Q: The target is a putative Se/S carrier protein-like domain-containing protein from Bacillota, with this sequence: MIEETYFVMTFDSTHYAIKAEKVLKEEKIDIRTIPTPREITASCGLAIKFSEDLLEDVKRTVEEKKLNRSGIYKIMRNKNGRTAERINVETL

The starting design is an 87-residue minibinder: DEQLEILAKIVPVYYEHGMVEEAADAVVAQSEAVAAAAGDSSPAGVARQVRLAIRRLRRVRRRERHRNRGLARFIRRVIRRLERRLQ

The two are predicted to dock like this:
């Protein structure tokens, strides 16, 4: 049984993560910067967490503001553990 | 100092989650990126950038000591981990 679902955007460098955080906050999108989940391989240590209802707003902002990111992942958590699934999206 | 401000952004995120070892890992990863950008990804080049990161973290700790004692203590723990890795 899945107890929690959220999304995480990852980056190839901390510079991109810091810029993305600034831009998303300026757009008033409710995001939070977190340590990159261990389930996600080969990324920088900062990631951006947001809820599922904001996915389309985040995707639109990434495209419009040309934000550099390495991926967007759906995180699904239950009592036995946590899984990460990369989202196939057309992006800039 | 751009690198100081980057570290000042990274470490508090890990502090909020109590992840001292992972914060040290993140500082090393940032140091590796800086070393690569400077054209010296050798072990010695990376070690040099880690030493510079430690100096920057000491400055960040001094800034935070009077504003956030918990974060300042966490930064000291991160610094100790990094120093151990350089030995």
């Amino acid at each position: 049984m899945i107890e929690e679902t959220y999304f995480v955007m990852t980056f190839d460098s901390t510079h991109y993560a810091i810029k993305a955080e600034k831009v998303l906050k300026e757009e008033k999108i409710d995001i939070r910067t977190i340590p990159t989940p261990r389930e996600i391989t080969a990324s920088c240590g900062l990631a951006i967490k947001f809820s599922e209802d904001l996915l389309e707003d985040v995707k639109r902002t990434v495209e419009e503001k040309k934000l550099n990111r390495s991926g967007i992942y759906k995180i699904m958590r239950n009592k036995n553990g946590r899984t990460a699934e990369r989202i196939n999206v057309e992006t800039l | 100092d751009e690198q100081l401000e980057i570290l000042a952004k990274i470490v508090p995120v890990y502090y909020e989650h109590g992840m001292v070892e992972e914060a040290a890992d993140a500082v090393v990863a940032q140091s590796e990126a800086v070393a690569a950008a400077a054209g010296d990804s050798s072990p010695a080049g990376v070690a040099r950038q880690v030493r510079l990161a430690i100096r920057r973290l000491r400055r960040v700790r001094r800034r935070e000591r009077h504003r956030n004692r918990g974060l300042a203590r966490f930064i000291r723990r991160v610094i100790r981990r990094l120093e151990r890795r350089l030995q």

Where do the two meet?

A: The binder's first helix lies across the target's helical residues Thr14, Ile18 and Glu21, strand residues Thr33, Ile34, Pro35 and Leu46, and loop residue Gly45. The binder's following loop and second helix add contacts. Binder Lys9 and Glu22 form salt bridges with target Glu21 and Arg38, respectively. All structures and binding outcomes here are predictions, with no measurements behind them.

Q: Each step modifies the running best, initially the starting design. What does Tyr14Gln do?

A: Binder Tyr14, in the first helix, rests against target Pro35 and Gly45 and hydrogen-bonds to the Gly45 backbone. With glutamine, computed binding goes down sharply. No reliable bound arrangement emerges, possibly because glutamine, though able to hydrogen-bond, lacks the ring's reach and broad surface.

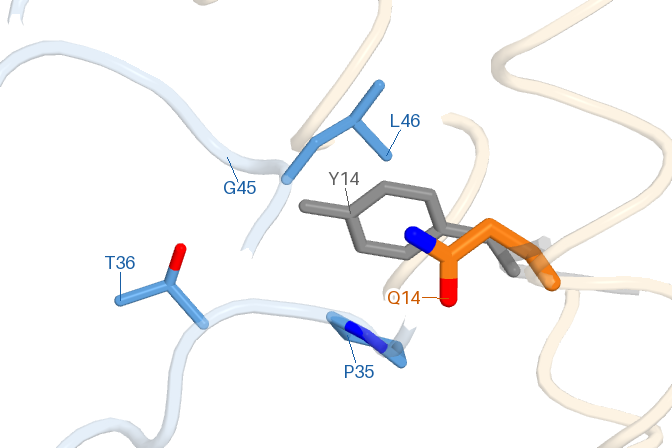
Tyr14Gln, with the old side chain gray, the new one orange, and target Pro35, Thr36, Gly45 and Leu46 blue. The close-ups each come from a single predicted structure, whose polar contacts are dashed; some don't hold up in repeat predictions, and the text doesn't count them.

Q: What about Tyr14Leu with His17Phe?

A: Both original residues touch target Pro35 from the first helix. The modelled interaction gets much weaker, and the binder's placement becomes uncertain. Hydrophobicity alone seems insufficient here, though the two mutations' effects cannot be separated.

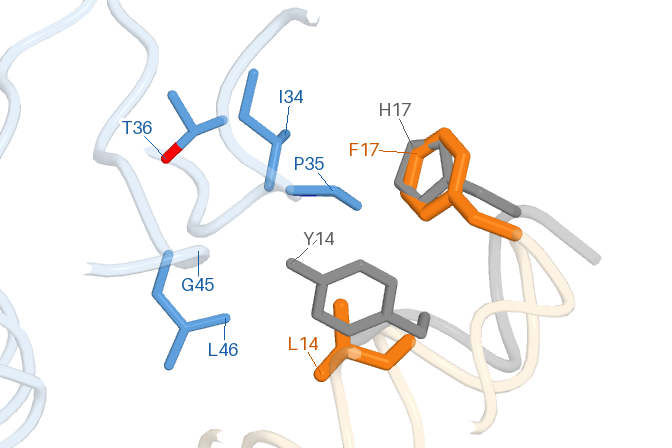
Tyr14Leu and His17Phe beside target Ile34, Pro35 and Gly45.

Q: And Gln3Glu?

A: Binder Gln3, early in the first helix, has no lasting contact with the target. The mutation is computed to be favorable and joins the running best. Glutamate makes no steady contact either, so contacts do not explain the gain. A negative charge near the helix's amino end may stabilize it.

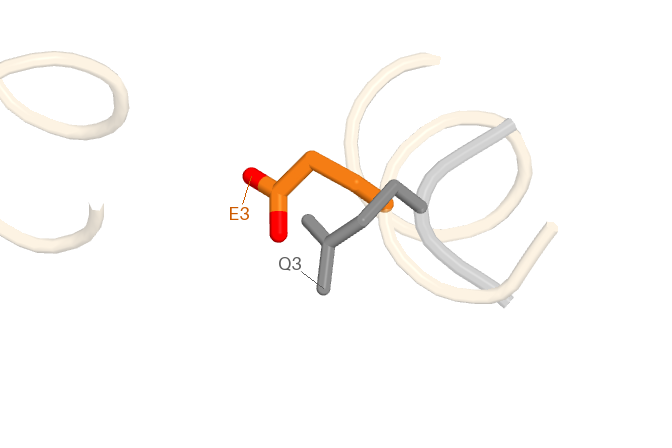
Gln3Glu, with no target residue close enough to draw.

Q: What happens when Glu32Arg reverses a charge?

A: Binder Glu32 sits in the second helix without engaging the target. Computed binding is essentially unchanged, so glutamate stays. Arginine also finds no steady partner, which probably explains the indifference.

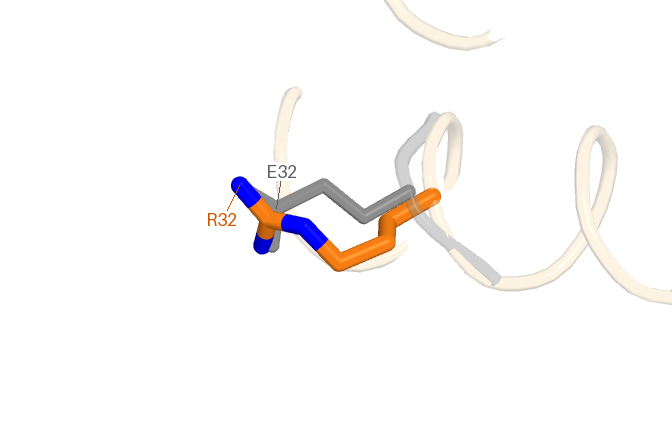
Glu32Arg, with no target residue in drawing range.

Q: How does Tyr14Ile fare alongside Gln30Met?

A: Binder Gln30, in the second helix, hydrogen-bonds to target Thr14, while Tyr14 bonds to target Gly45. This step is expected to reduce affinity greatly. It yields no dependable model of the complex, plausibly because neither new side chain can reproduce those bonds.

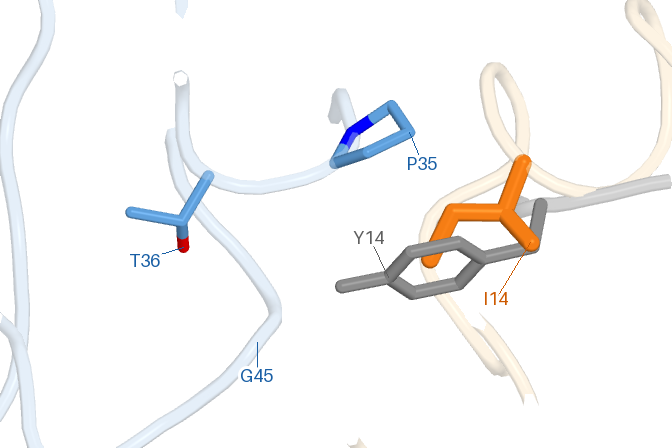
Tyr14Ile, laid onto the earlier design's pose, near target Pro35, Thr36 and Gly45.

Q: What of Met19Glu with Gln30Phe?

A: Binder Met19 reaches from the loop to target Pro35, and Gln30 bonds to target Thr14. The pair is computed to be strongly unfavorable, leaving the binding mode unresolved. A charge beside proline, a bulky ring replacing a hydrogen-bonding group, or both could be responsible.

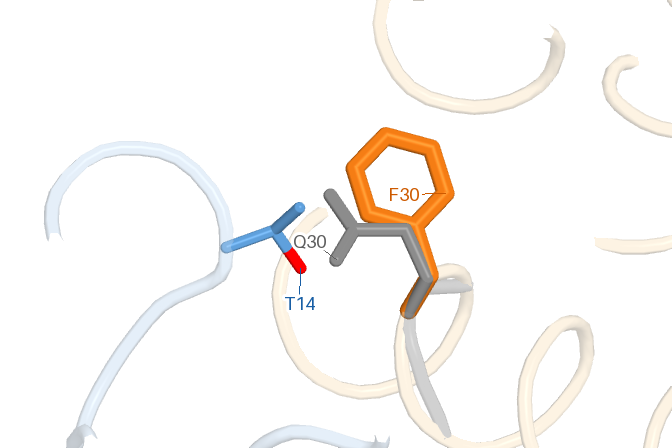
Gln30Phe, overlaid on the earlier design's pose, beside target Thr14.

Q: What does Tyr14Thr do alone?

A: It replaces the ring that meets target Pro35 and Gly45. Computed binding falls steeply, with no clear docking position. Threonine keeps a hydroxyl but is probably too short to carry it to the target backbone.

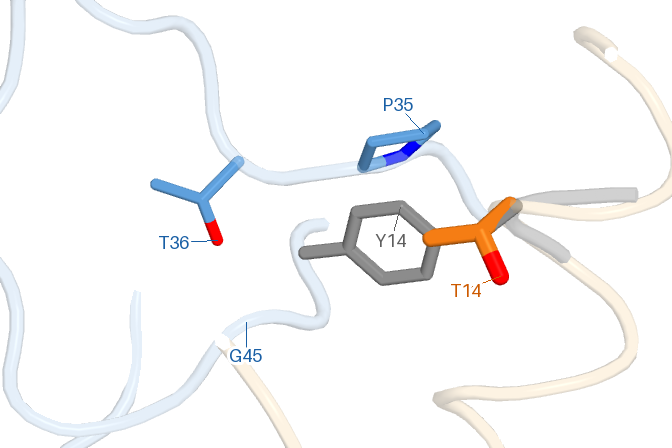
Tyr14Thr, placed on the earlier design's pose, with target Pro35, Thr36 and Gly45.

Q: And Ile6Asn?

A: Binder Ile6, in the first helix, leans on target Thr14. The modelled interaction gets weaker, so isoleucine stays. Asparagine still touches Thr14, suggesting that a polar amide suits this contact less well than a nonpolar side chain.

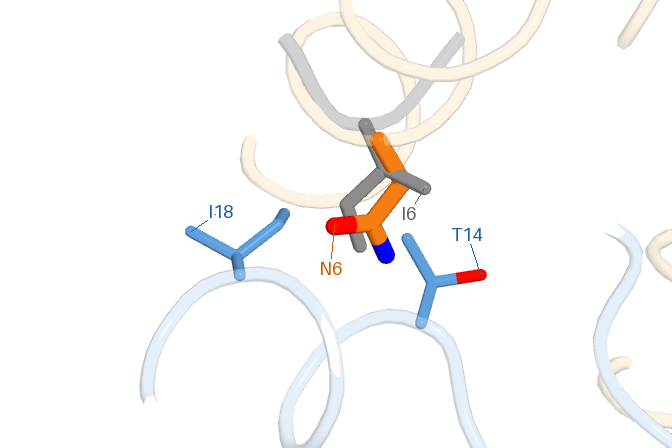
Ile6Asn next to target Thr14 and Ile18.

Q: What comes of Ala29Glu?

A: Binder Ala29, in the second helix, makes no consistent target contact. Glutamate is expected to reduce affinity substantially. It only grazes target Ser43, Cys44 and Gly45. Binder Ile6 loses target Thr14, binder Ile10 loses target Leu46, and binder Tyr14 trades its packing against Gly45 for Leu46. A carboxylate with no positive partner in this loop may push the interface out of alignment.

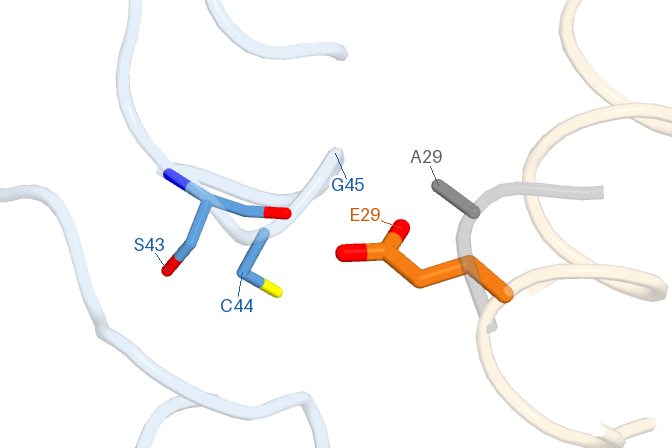
Ala29Glu with target Ser43, Cys44 and Gly45.

Q: How about His17Val?

A: Binder His17 lies against target Pro35. With valine, computed binding goes far down. The shorter side chain just brushes Pro35, and binder Ile10, Tyr14 and Met19 lose their packing against target Leu46, Gly45 and Pro35, respectively. Histidine apparently helps seat its neighbors too.

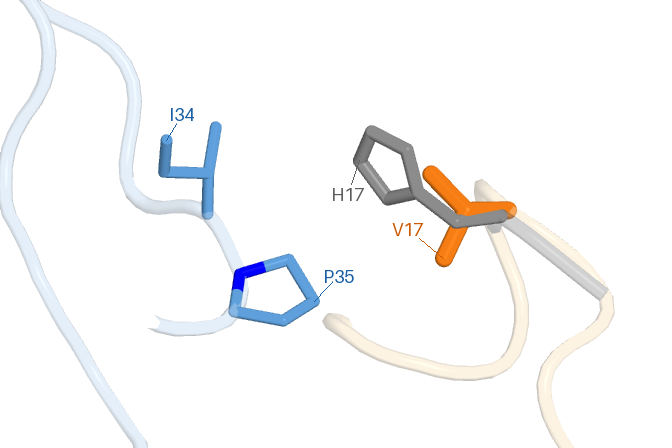
His17Val beside target Ile34 and Pro35.

Q: Tyr14Phe removes only a hydroxyl. What follows?

A: The tyrosine covers target Pro35 and Gly45 and bonds to the Gly45 backbone. Removing its hydroxyl is computed to be highly unfavorable. Phenylalanine touches target Pro35 and Leu46 without the hydrogen bond, while binder Ile6 loses target Thr14 and binder Ile10 loses Leu46. Since the ring remains, the likely lesson is that the hydroxyl anchors the helix in position.

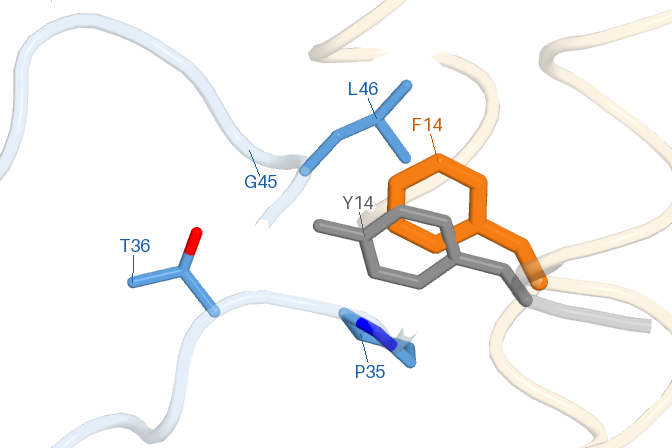
Tyr14Phe among target Pro35, Thr36, Gly45 and Leu46.

Q: What about Ile10Gln together with Val13Phe?

A: Both lie in the binder's first helix. Ile10 contacts target Thr14 and Leu46, and Val13 nestles among target Thr33, Ile34, Pro35 and Leu46. The modelled interaction becomes far weaker, and no trustworthy complex appears. Added polarity at 10 or crowding at 13 could each disrupt this largely nonpolar patch.

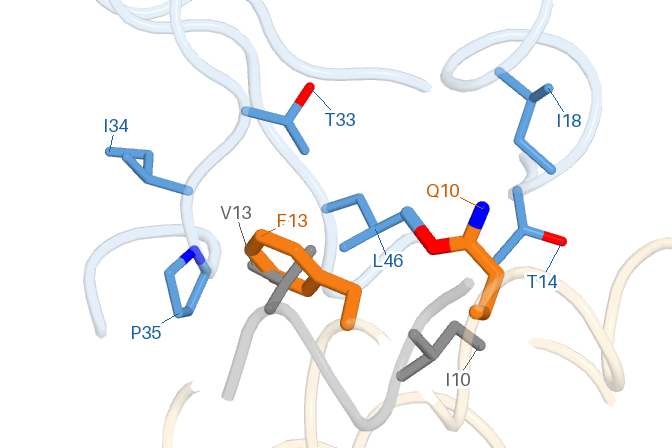
Ile10Gln and Val13Phe with target Thr14, Ile18, Thr33, Ile34, Pro35 and Leu46.

Q: And Val13Leu with Tyr14Glu?

A: The original neighbors share target Pro35, with valine also meeting the surrounding strand residues and tyrosine reaching Gly45. Computed binding drops heavily, and the binder has no well-defined placement. Losing tyrosine could suffice, given the earlier single mutations, so this says little about leucine.

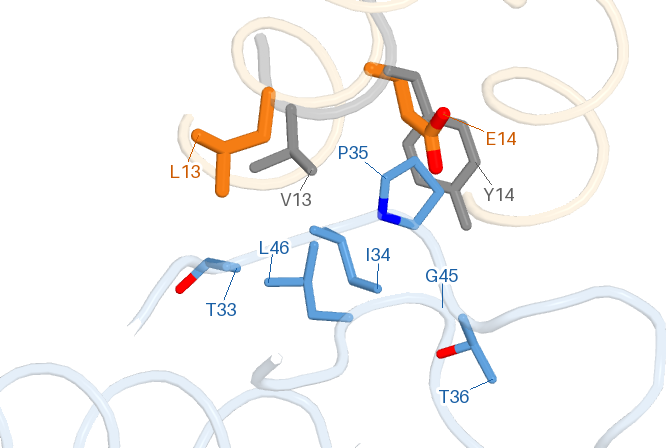
Val13Leu and Tyr14Glu, laid onto the earlier design's pose, near target Thr33, Pro35, Gly45 and Leu46.

Q: What is the effect of Gln30Thr?

A: Binder Gln30 supplies the hydrogen bond to target Thr14. This mutation is expected to reduce affinity markedly, and the bound geometry becomes uncertain. Threonine is polar but shorter, so reach probably matters. The running best still carries only Gln3Glu.

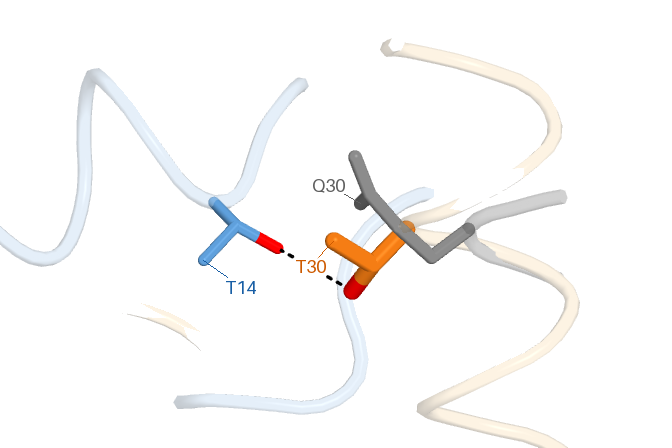
Gln30Thr beside target Thr14.

Q: What does Ala29Met do?

A: The binder's alanine has no steady hold on the target. With methionine the modelled interaction gets stronger, and the mutation enters the running best. Met29 settles against target Ser43 and Cys44. Its flexible, uncharged side chain can probably fit against this loop without the cost of burying glutamate's charge.

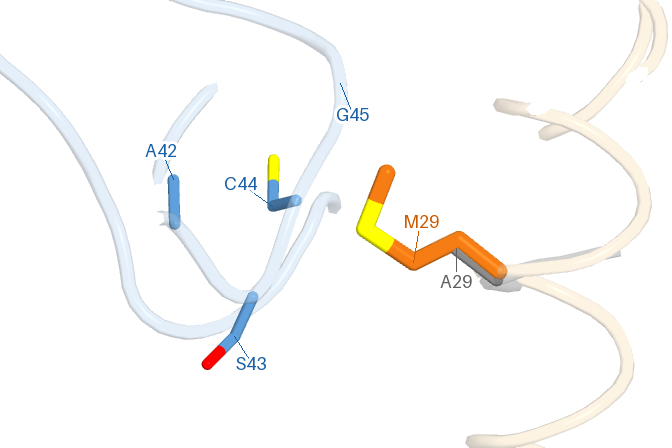
Ala29Met with target Ala42, Ser43, Cys44 and Gly45.

Q: And Pro12Arg with Val20Leu?

A: Neither binder Pro12, in the first helix, nor Val20, in the second, consistently touches the target. Together the mutations are expected to enhance affinity, and both are kept. The new residues also lack steady target contacts, but binder His17 gains target Ile34 while binder Ile10 loses target Thr14. The effect seems indirect. Removing proline may regularize the helix, or leucine may improve the binder's own packing, but neither can be credited alone.

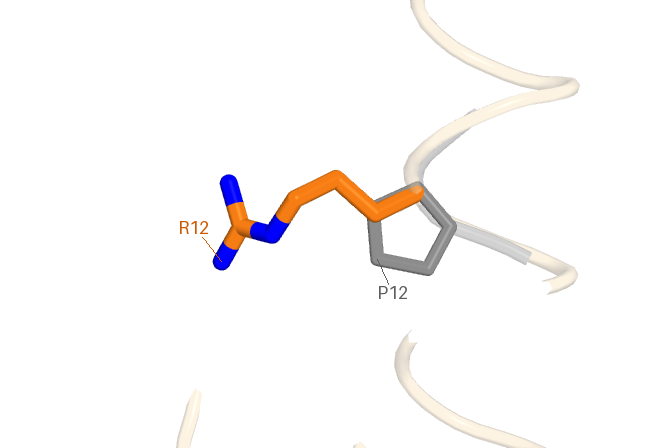
Pro12Arg, with no target residue near enough to show.

Q: Which design is best overall?

A: The one carrying Gln3Glu, Pro12Arg, Val20Leu and Ala29Met is predicted to bind far better than the start, with a confidently modelled interface. Its sequence is: DEELEILAKIVRVYYEHGMLEEAADAVVMQSEAVAAAAGDSSPAGVARQVRLAIRRLRRVRRRERHRNRGLARFIRRVIRRLERRLQ

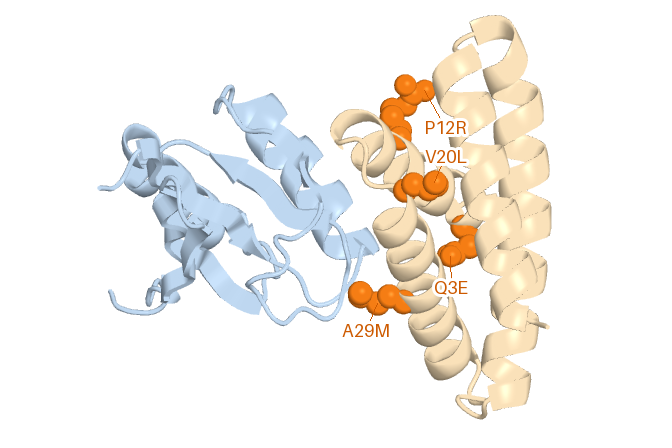
The whole final complex, with the target pale blue, the binder pale orange and side chains that differ from the start as orange spheres.

Q: What does this target want from a binder?

A: The predictions favor close packing around target Pro35 and Leu46, held in place by hydrogen bonds. The clearest preference is tyrosine at binder position 14, with its ring on Pro35 and a bond to the target's Gly45 backbone. Single mutations also support histidine at 17 against Pro35, along with nonpolar isoleucine at 6 and long, polar glutamine at 30, both meeting target Thr14. Methionine at 29 extends the interface to target Ser43 and Cys44.

Binder Ile10, Val13 and Met19 supply further nonpolar packing, although they change only in pairs of mutations, so their individual needs are less certain. Binder Lys9, never varied, keeps its contact with target Ile18 and its salt bridge to Glu21, whereas the bridge from binder Glu22 is absent in the final model. Away from the interface, the predictions favor Glu3 and the combination of Arg12 and Leu20.

They argue against replacing Tyr14, even with phenylalanine, and against short branched residues at 17 or 30, a polar amide at 6, or a negative charge at 29.